Biochemist: This site combines a greasy helical face, rich in phenylalanine, with a charged helix and loops of exposed backbone. How does one binder satisfy all three? The target is an HTH cro/C1-type domain-containing protein from Hyphomicrobiales, possibly just one domain of it.

Target: MDSGLFLCFFNEMFPSGRILKAARVGMGLNPDEVAEEAGISRASLSRLEAGSLSVSVKVADSVRKVLENYGVRFLTGDGAVGPSIRFPVDYQG

Starting nanobody: QVQLVESGGGLVQAGDSLRLSCAASGLTRPLEAMGWFRQAPGREREFVASIISTGSIFYGTDSVKGRFAISRDNAKNTMYLQMNSLKPEDTAVYYCAALLYDDDDELPEYWGQGTQVTVSS

Co-folded model of the target and the binder:
């Protein structure tokens, strides 16, 4: 059962740690570099990317901001489609 | 110990503006996020807006975006919700909520008692 209404709504608006990892890997970004730019430890990044629910909202948001600065956009899902990652227009894979 | 006190609600006419305030006191840990929720009679409580300790801002449904603006005064530990172009469907009790930081990732939630906003046509 949900024990936290605010956190529940908040989690629905945020990309999951696994989606954040998919974006970082898709962009070819070094995990040490992303952690440094986000102002977090490499251990915190690893916990986030593993899907740990023990990572603070601030950590998740800081990583999301770094990835968005590289041009990634995170789109929430709806009743028809799941969440998605939009790569920048110059993306080559 | 942790208290969130809302103020600024009231009765207004459609098209009017109101500014809600939420003052936080008794904090023993840093705030992770603060936000506004609302509940109209017979409806589920819905998310309106939030602001994160990072400065990031999130809004709920399309009807809120562009009309409402959330902000925070760090010196006063006070969050504001500026509500412009109010519509009768904005009528609800507005609740302030806060998430506090916890090293063990049990983000404690605290809620205010709510302030009534009534928008007549």
């Amino acid at each position: 059962m949900d024990s936290g209404l605010f956190l529940c709504f908040f989690n629905e608006m945020f990309p999951s740690g696994r989606i954040l990892k998919a974006a970082r890997v898709g962009m070819g970004l070094n995990p040490d570099e992303v952690a440094e730019e986000a102002g977090i430890s490499r251990a915190s990044l690893s916990r986030l990317e593993a899907g740990s629910l023990s990572v603070s909202v601030k950590v998740a948001d800081s990583v999301r901001k770094v990835l968005e600065n590289y041009g990634v956009r995170f789109l929430t899902g709806d009743g028809a489609v799941g969440p998605s990652i939009r790569f920048p227009v110059d993306y080559q894979g | 110990q942790v208290q969130l006190v809302e103020s600024g609600g009231g009765l207004v006419q459609a098209g009017d503006s109101l500014r809600l305030s939420c003052a936080a006191s008794g904090l023993t840990r840093p705030l992770e996020a603060m936000g506004w929720f609302r509940q109209a009679p017979g409806r589920e409580r819905e998310f309106v807006a939030s602001i994160i300790s990072t400065g990031s801002i999130f809004y709920g449904t399309d009807s809120v975006k562009g009309r409402f603006a959330i902000s925070r005064d760090n010196a006063k530990n006070t969050m504001y919700l500026q509500m412009n172009s109010l519509k009768p469907e904005d009528t609800a009790v507005y609740y302030c909520a806060a998430l506090l930081y916890d090293d063990d990732d049990e983000l404690p939630e605290y809620w205010g008692q709510g302030t009534q906003v009534t928008v007549s046509s």

Structural biologist: Every structure and binding effect here is computed, not measured. Numbering runs sequentially along each chain. Each candidate is compared with the parent, the best design so far.

Biochemist: Take S50K/Y59H/A97G. The binder's Ser50 and Ala97 rest against target Phe6, and its Tyr59 grazes Met13.

Structural biologist: Predicted affinity falls sharply, and no reliable pose emerges. Lysine may bury a charge beside Phe6, but the three mutations can't be separated.

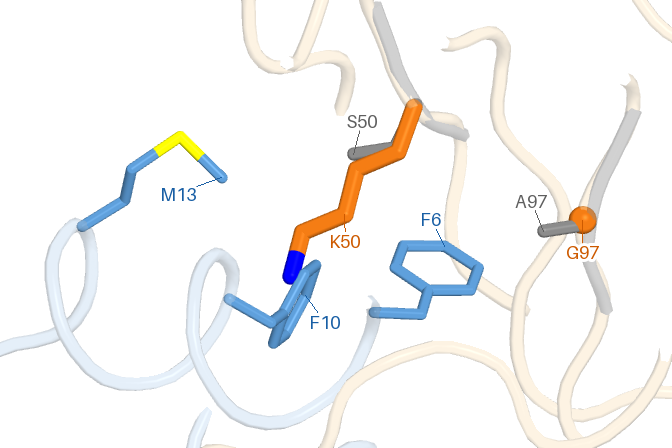
S50K and A97G overlaid on the parent's pose near target Phe6, Phe10 and Met13, with old side chains gray, new ones orange and target residues blue. Dashes in these pictures mark polar contacts in a single prediction; the text goes by what most predictions agree on, which may be fewer bonds.

Biochemist: What about A33L? In CDR1, Ala33 touches target Phe6.

Structural biologist: The modelled interaction gets much stronger. Leucine keeps Phe6 and also reaches Phe10, probably filling hydrophobic space that a methyl group leaves empty. This becomes the parent.

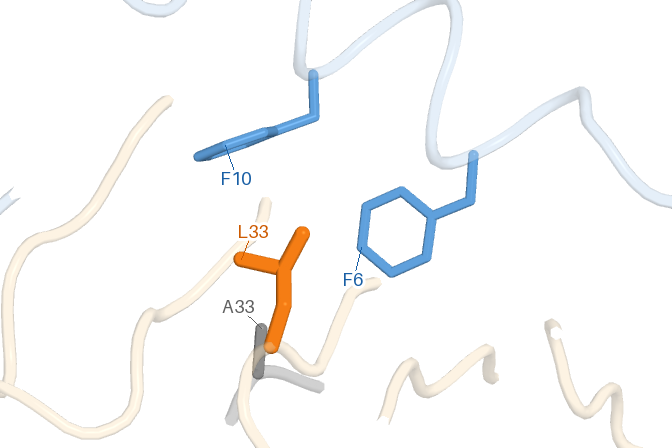
A33L beside target Phe6 and Phe10.

Biochemist: And S56Y/Y101F/E109W? The binder's Ser56 hydrogen-bonds to target Asp61 and Arg64, and its Tyr101 lies against target Ser56 and Val57. In CDR3, Glu109 hydrogen-bonds to the target backbone from Leu5 to Leu7.

Structural biologist: This candidate is far less likely to bind, by the model, and its placement is uncertain. A carboxylate suits the exposed amides at a helix's start, and tryptophan cannot accept those bonds, so E109W is one suspect.

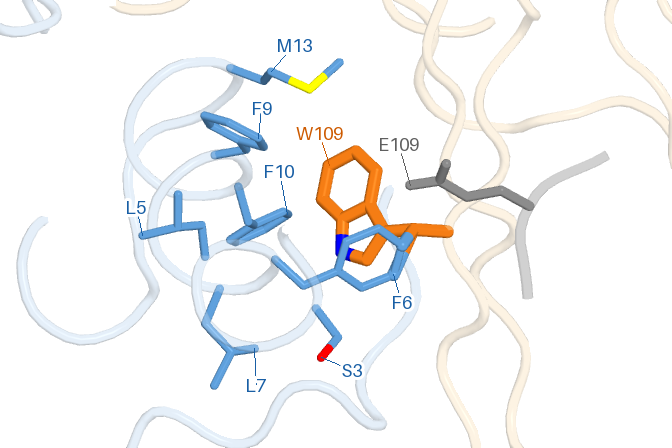
E109W near target Leu5, Phe6 and Leu7.

Biochemist: Consider L33A/I52T/S56E. Leu33 covers target Phe6 and Phe10. In CDR2, Ile52 contacts target Phe10, Phe14, Val57 and Asp61, while Ser56 bonds to Asp61 and Arg64.

Structural biologist: Predicted affinity drops steeply, leaving no trustworthy pose. Besides undoing the leucine gain, this trims another hydrophobic side chain and may set an acid against Asp61.

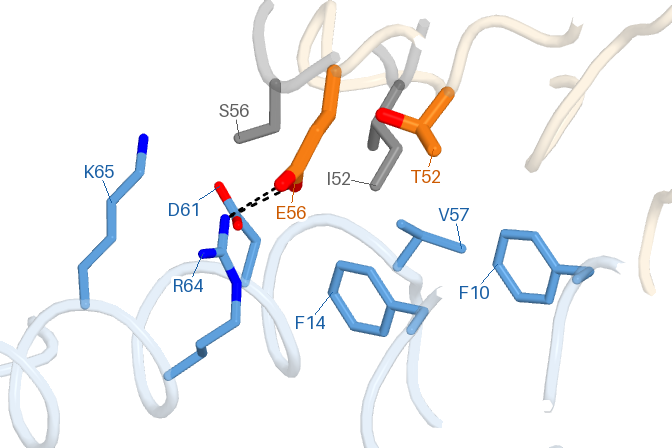
I52T and S56E near target Phe10, Val57, Asp61 and Arg64.

Biochemist: How does I52R/S56E/A98Y fare? It replaces the same two CDR2 residues, plus Ala98, which only brushes target Phe6.

Structural biologist: The modelled interaction becomes much weaker, with no dependable structure. Arginine's charge seems ill suited to Ile52's largely nonpolar surroundings, though the other mutations could contribute.

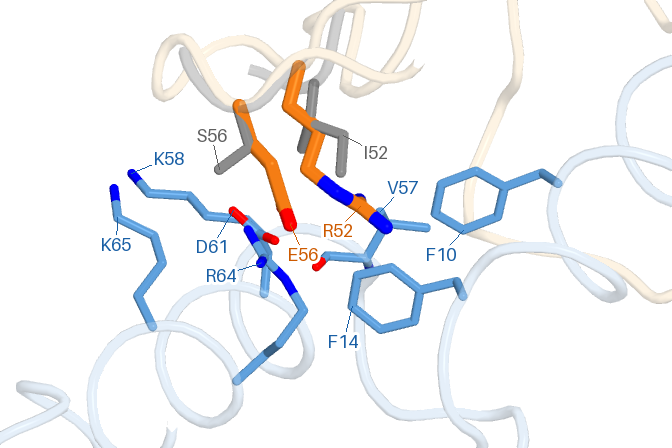
I52R and S56E overlaid on the parent's pose near target Phe10, Phe14 and Asp61.

Biochemist: What of L99W? Leu99, in CDR3, nestles against target Phe6 and Leu7.

Structural biologist: Predicted affinity falls a long way, and the complex is poorly defined. This mutation stands alone, so tryptophan is responsible, presumably because its rigid rings don't fit leucine's space.

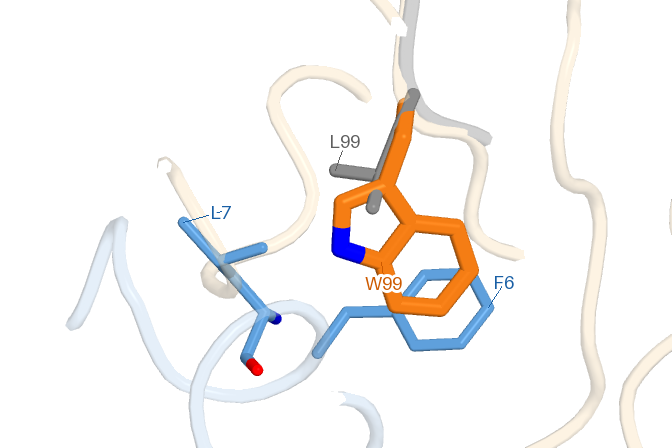
L99W overlaid on the parent's pose beside target Phe6 and Leu7.

Biochemist: Then G35F/Y59Q/Y101D? Gly35 and Tyr59 skim target Phe6 and Met13 respectively, and Tyr101 meets target Ser56 and Val57.

Structural biologist: By the model, binding is much less likely, and no clear arrangement appears. Phenylalanine may find no room where glycine sat, and aspartate gives up an aromatic surface.

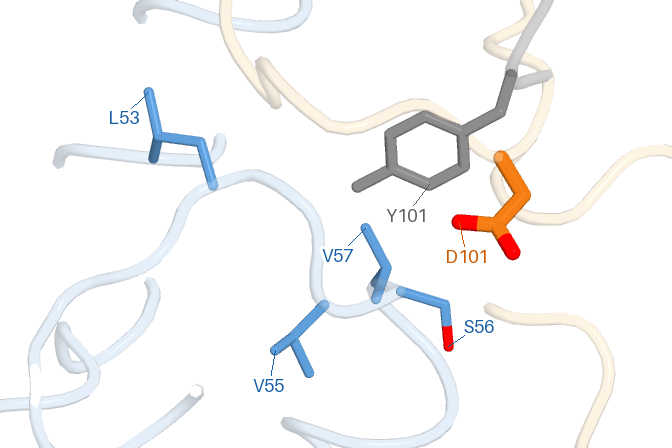
Y101D overlaid on the parent's pose near target Ser56 and Val57.

Biochemist: And E32Y/I52W/L99V? Glu32 hydrogen-bonds to the target backbone at Val57 and Lys58, Ile52 sits by Phe10 and Phe14, and Leu99 meets Phe6 and Leu7.

Structural biologist: The modelled interaction weakens greatly, without a credible pose. Losing the carboxylate, crowding position 52 or shortening position 99 could each be responsible.

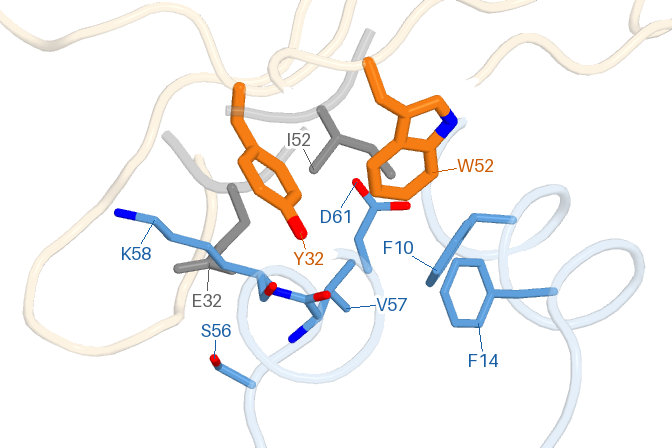
I52W and E32Y near target Phe10, Phe14, Val57 and Lys58.

Biochemist: What happens with E32L/S50F/T54N? Glu32 makes those backbone bonds and Ser50 touches target Phe6. Thr54 leans on target Lys58 and hydrogen-bonds to Asp61.

Structural biologist: There is a large fall in predicted affinity, and the docking is unresolved. Leucine's side chain cannot hydrogen-bond, and phenylalanine may collide with Phe6, but neither is tested alone.

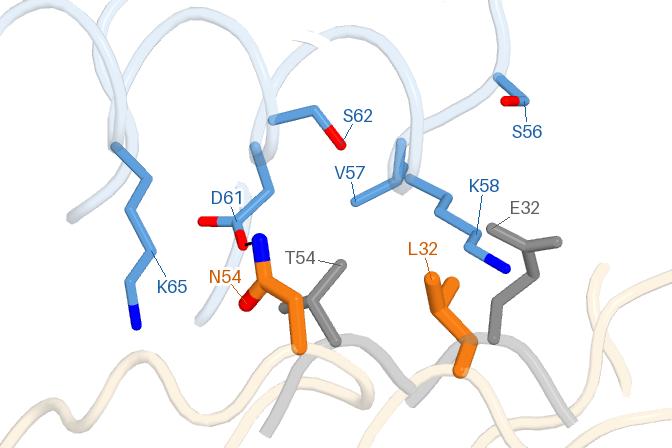
T54N and E32L near target Val57, Lys58 and Asp61.

Biochemist: How about L33Y, replacing the leucine against target Phe6 and Phe10?

Structural biologist: The modelled interaction gets far weaker, and the binder shifts. Tyrosine contacts target Phe10, Met13, Phe14 and Val57 but leaves Phe6. The binder's Phe37 trades Leu5 and Phe6 for Glu12 and Met13, and its Glu32 loses the bond to Val57. Position 33 seems to want more bulk than alanine but less than tyrosine.

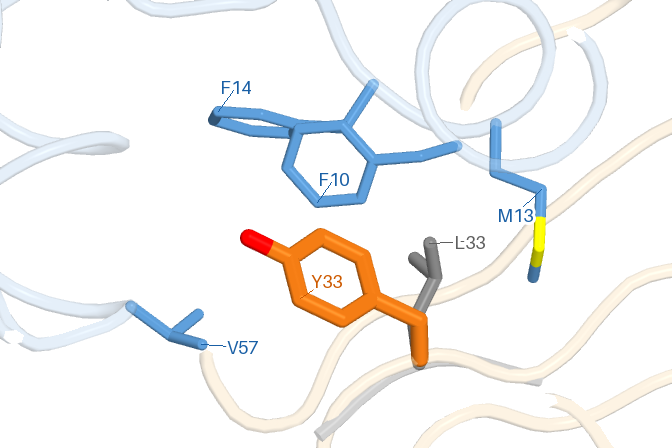
L33Y near target Phe10, Met13, Phe14 and Val57, with the parent overlaid on the candidate's pose.

Biochemist: Take I52R/S56A/A97P. Ile52 adjoins target Phe10 and Phe14, the binder's Ser56 bonds to Asp61 and Arg64, and its Ala97 touches Phe6.

Structural biologist: It is much less likely to bind, by the model, which settles on no firm pose. Arginine again enters nonpolar surroundings, alanine removes a hydroxyl, and proline may distort the binder's strand. Their shares are unknown.

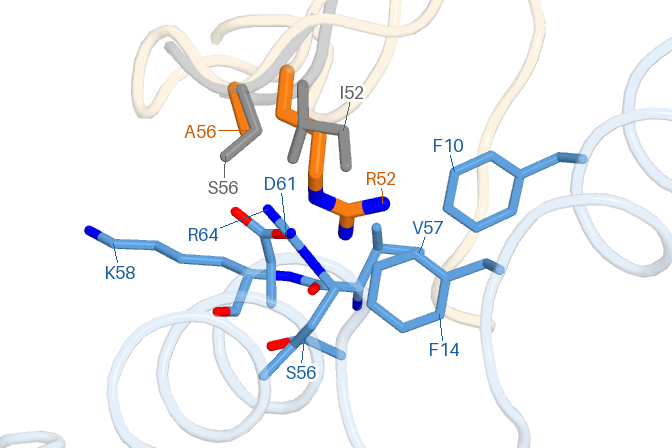
I52R and S56A overlaid on the parent's pose near target Phe10, Asp61 and Arg64.

Biochemist: And M34S/S56R/L107F? Met34 grazes target Phe6, the binder's Ser56 bonds to Asp61 and Arg64, and its Leu107, in CDR3, touches Leu7.

Structural biologist: Predicted affinity rises, making this the parent. Arg56 forms salt bridges with target Asp61 and Glu68, despite the like charge of Arg64 nearby. Phe107 keeps Leu7 and extends over the target loop from Ser54 to Ser56. Ser34 remains marginal, and Glu32 gains a hydrogen bond to target Ser56. Charge pairing and broader packing may both help.

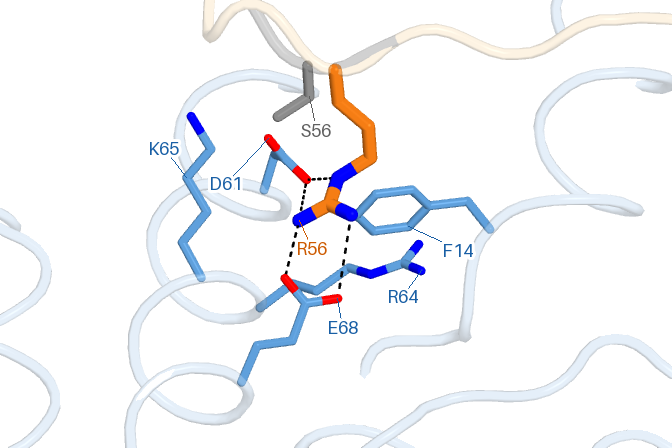
S56R near target Asp61, Arg64 and Glu68.

Biochemist: What about R56N/A98S/F107Y? Arg56 holds those salt bridges, Ala98 brushes target Phe6, and Phe107 spans Leu7 and the loop.

Structural biologist: The modelled interaction is much weaker. Asn56 hydrogen-bonds to target Asp61, but the salt bridges are gone. Tyr107 bonds to the Val57 backbone while leaving target Ser54 and Val55. Ser98 stays peripheral, and Glu32 loses its bond to target Ser56. The new hydrogen bonds apparently don't repay these losses.

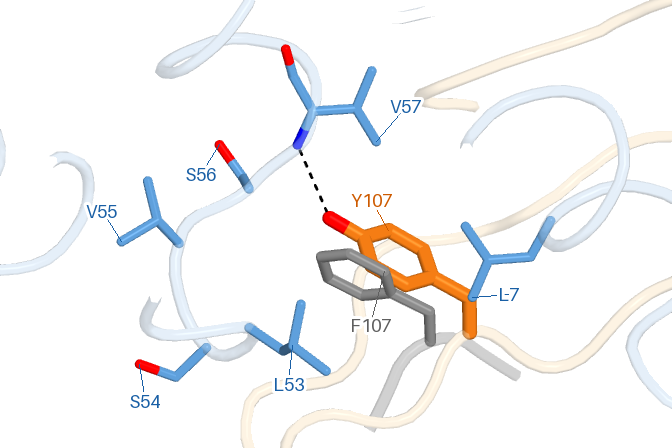
F107Y near target Leu7 and the stretch from Leu53 to Val57.

Biochemist: And S34T, where the serine hardly meets target Phe6?

Structural biologist: Predicted affinity is essentially unchanged, so the parent stays. Threonine is just as marginal, suggesting its extra methyl adds little to the interface.

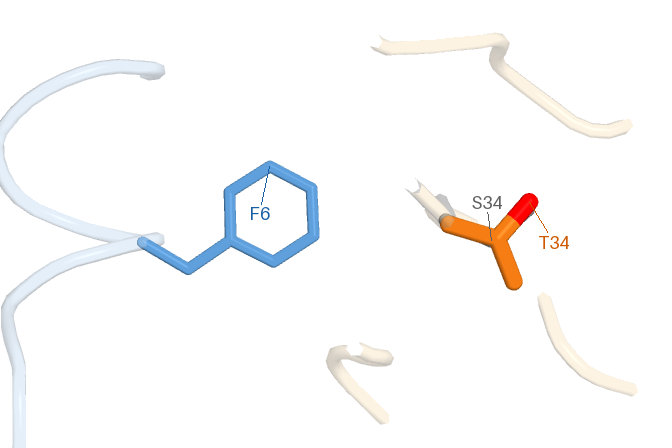
S34T near target Phe6.

Biochemist: Consider R56I/L99S/Y101D. Arg56 pairs with target Asp61 and Glu68, Leu99 now touches Leu7, and Tyr101 touches target Ser56.

Structural biologist: Binding becomes far less likely, by the model, with no convincing pose. Isoleucine cannot form salt bridges, and both CDR3 mutations shed nonpolar surface, so several causes are plausible.

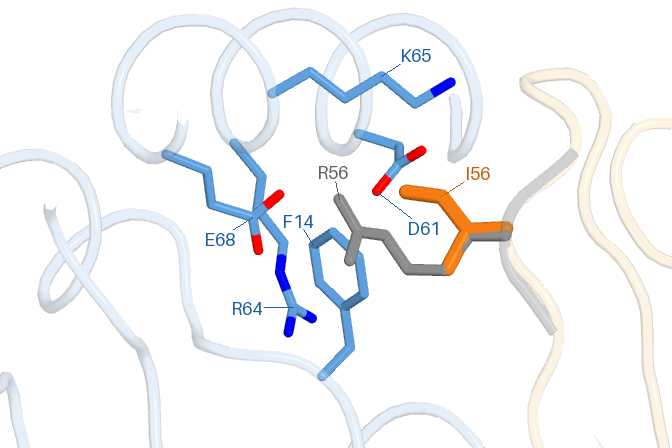
R56I overlaid on the parent's pose near target Asp61, Arg64 and Glu68.

Biochemist: What of S50G/Y101H/D105G? Ser50 touches target Phe6, Tyr101 rests on target Ser56, and Asp105 skims target Ser54.

Structural biologist: The modelled interaction gets stronger, and these mutations are kept. His101 retains target Ser56 and hydrogen-bonds to the Ser54 backbone. Gly50 makes no lasting contact, but the binder's Phe47 now reaches Phe6, perhaps using the freed space. Gly105 only grazes target Leu53 and Ser54, and Glu32 loses its bond to target Ser56. No mutation can take the credit alone.

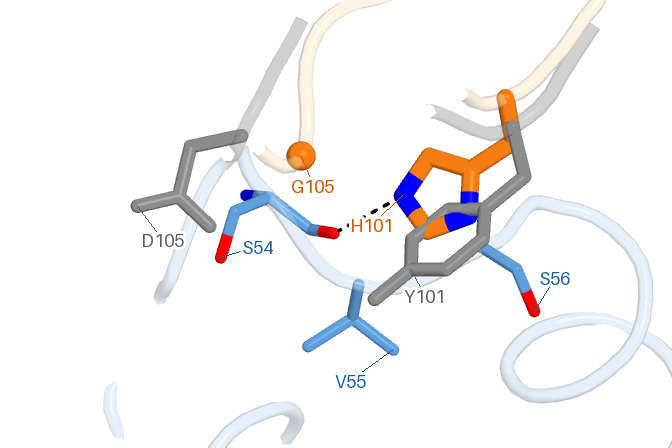
Y101H and D105G near target Ser54, Val55 and Ser56.

Biochemist: Where does that leave the design?

Structural biologist: The best overall carries A33L/M34S/S50G/S56R/Y101H/D105G/L107F. Its predicted affinity is far above the starting nanobody's, and its interface is modelled with confidence.

Final sequence: QVQLVESGGGLVQAGDSLRLSCAASGLTRPLELSGWFRQAPGREREFVAGIISTGRIFYGTDSVKGRFAISRDNAKNTMYLQMNSLKPEDTAVYYCAALLHDDDGEFPEYWGQGTQVTVSS

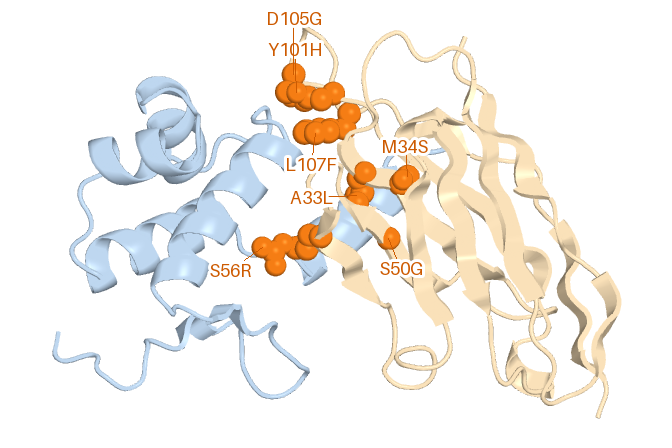
The final complex, with the target pale blue, the binder pale orange and side chains that differ from the start as orange spheres.

Biochemist: So what does this target want from a binder?

Structural biologist: The predictions favor a snug hydrophobic cover for target Phe6, Leu7, Phe10 and Phe14: medium aliphatic side chains at binder positions 33, 52 and 99, supported by Phe37, Phe47 and Phe58, with small residues at 50 and 97. Leucine at 33 is the only gain traced to a single mutation.

Around that core, they favor carboxylates at binder positions 32 and 109 for the exposed target backbone, Thr54 and Arg56 for the charged helix, and His101 and Phe107 along the target loop. These preferences rest on contacts and grouped mutations, so they are less certain.

The clearest things to avoid are tyrosine at 33 and tryptophan at 99. More tentatively, the predictions disfavor charge or extra bulk at 50 and 52, and giving up the backbone hydrogen bonds or salt bridges.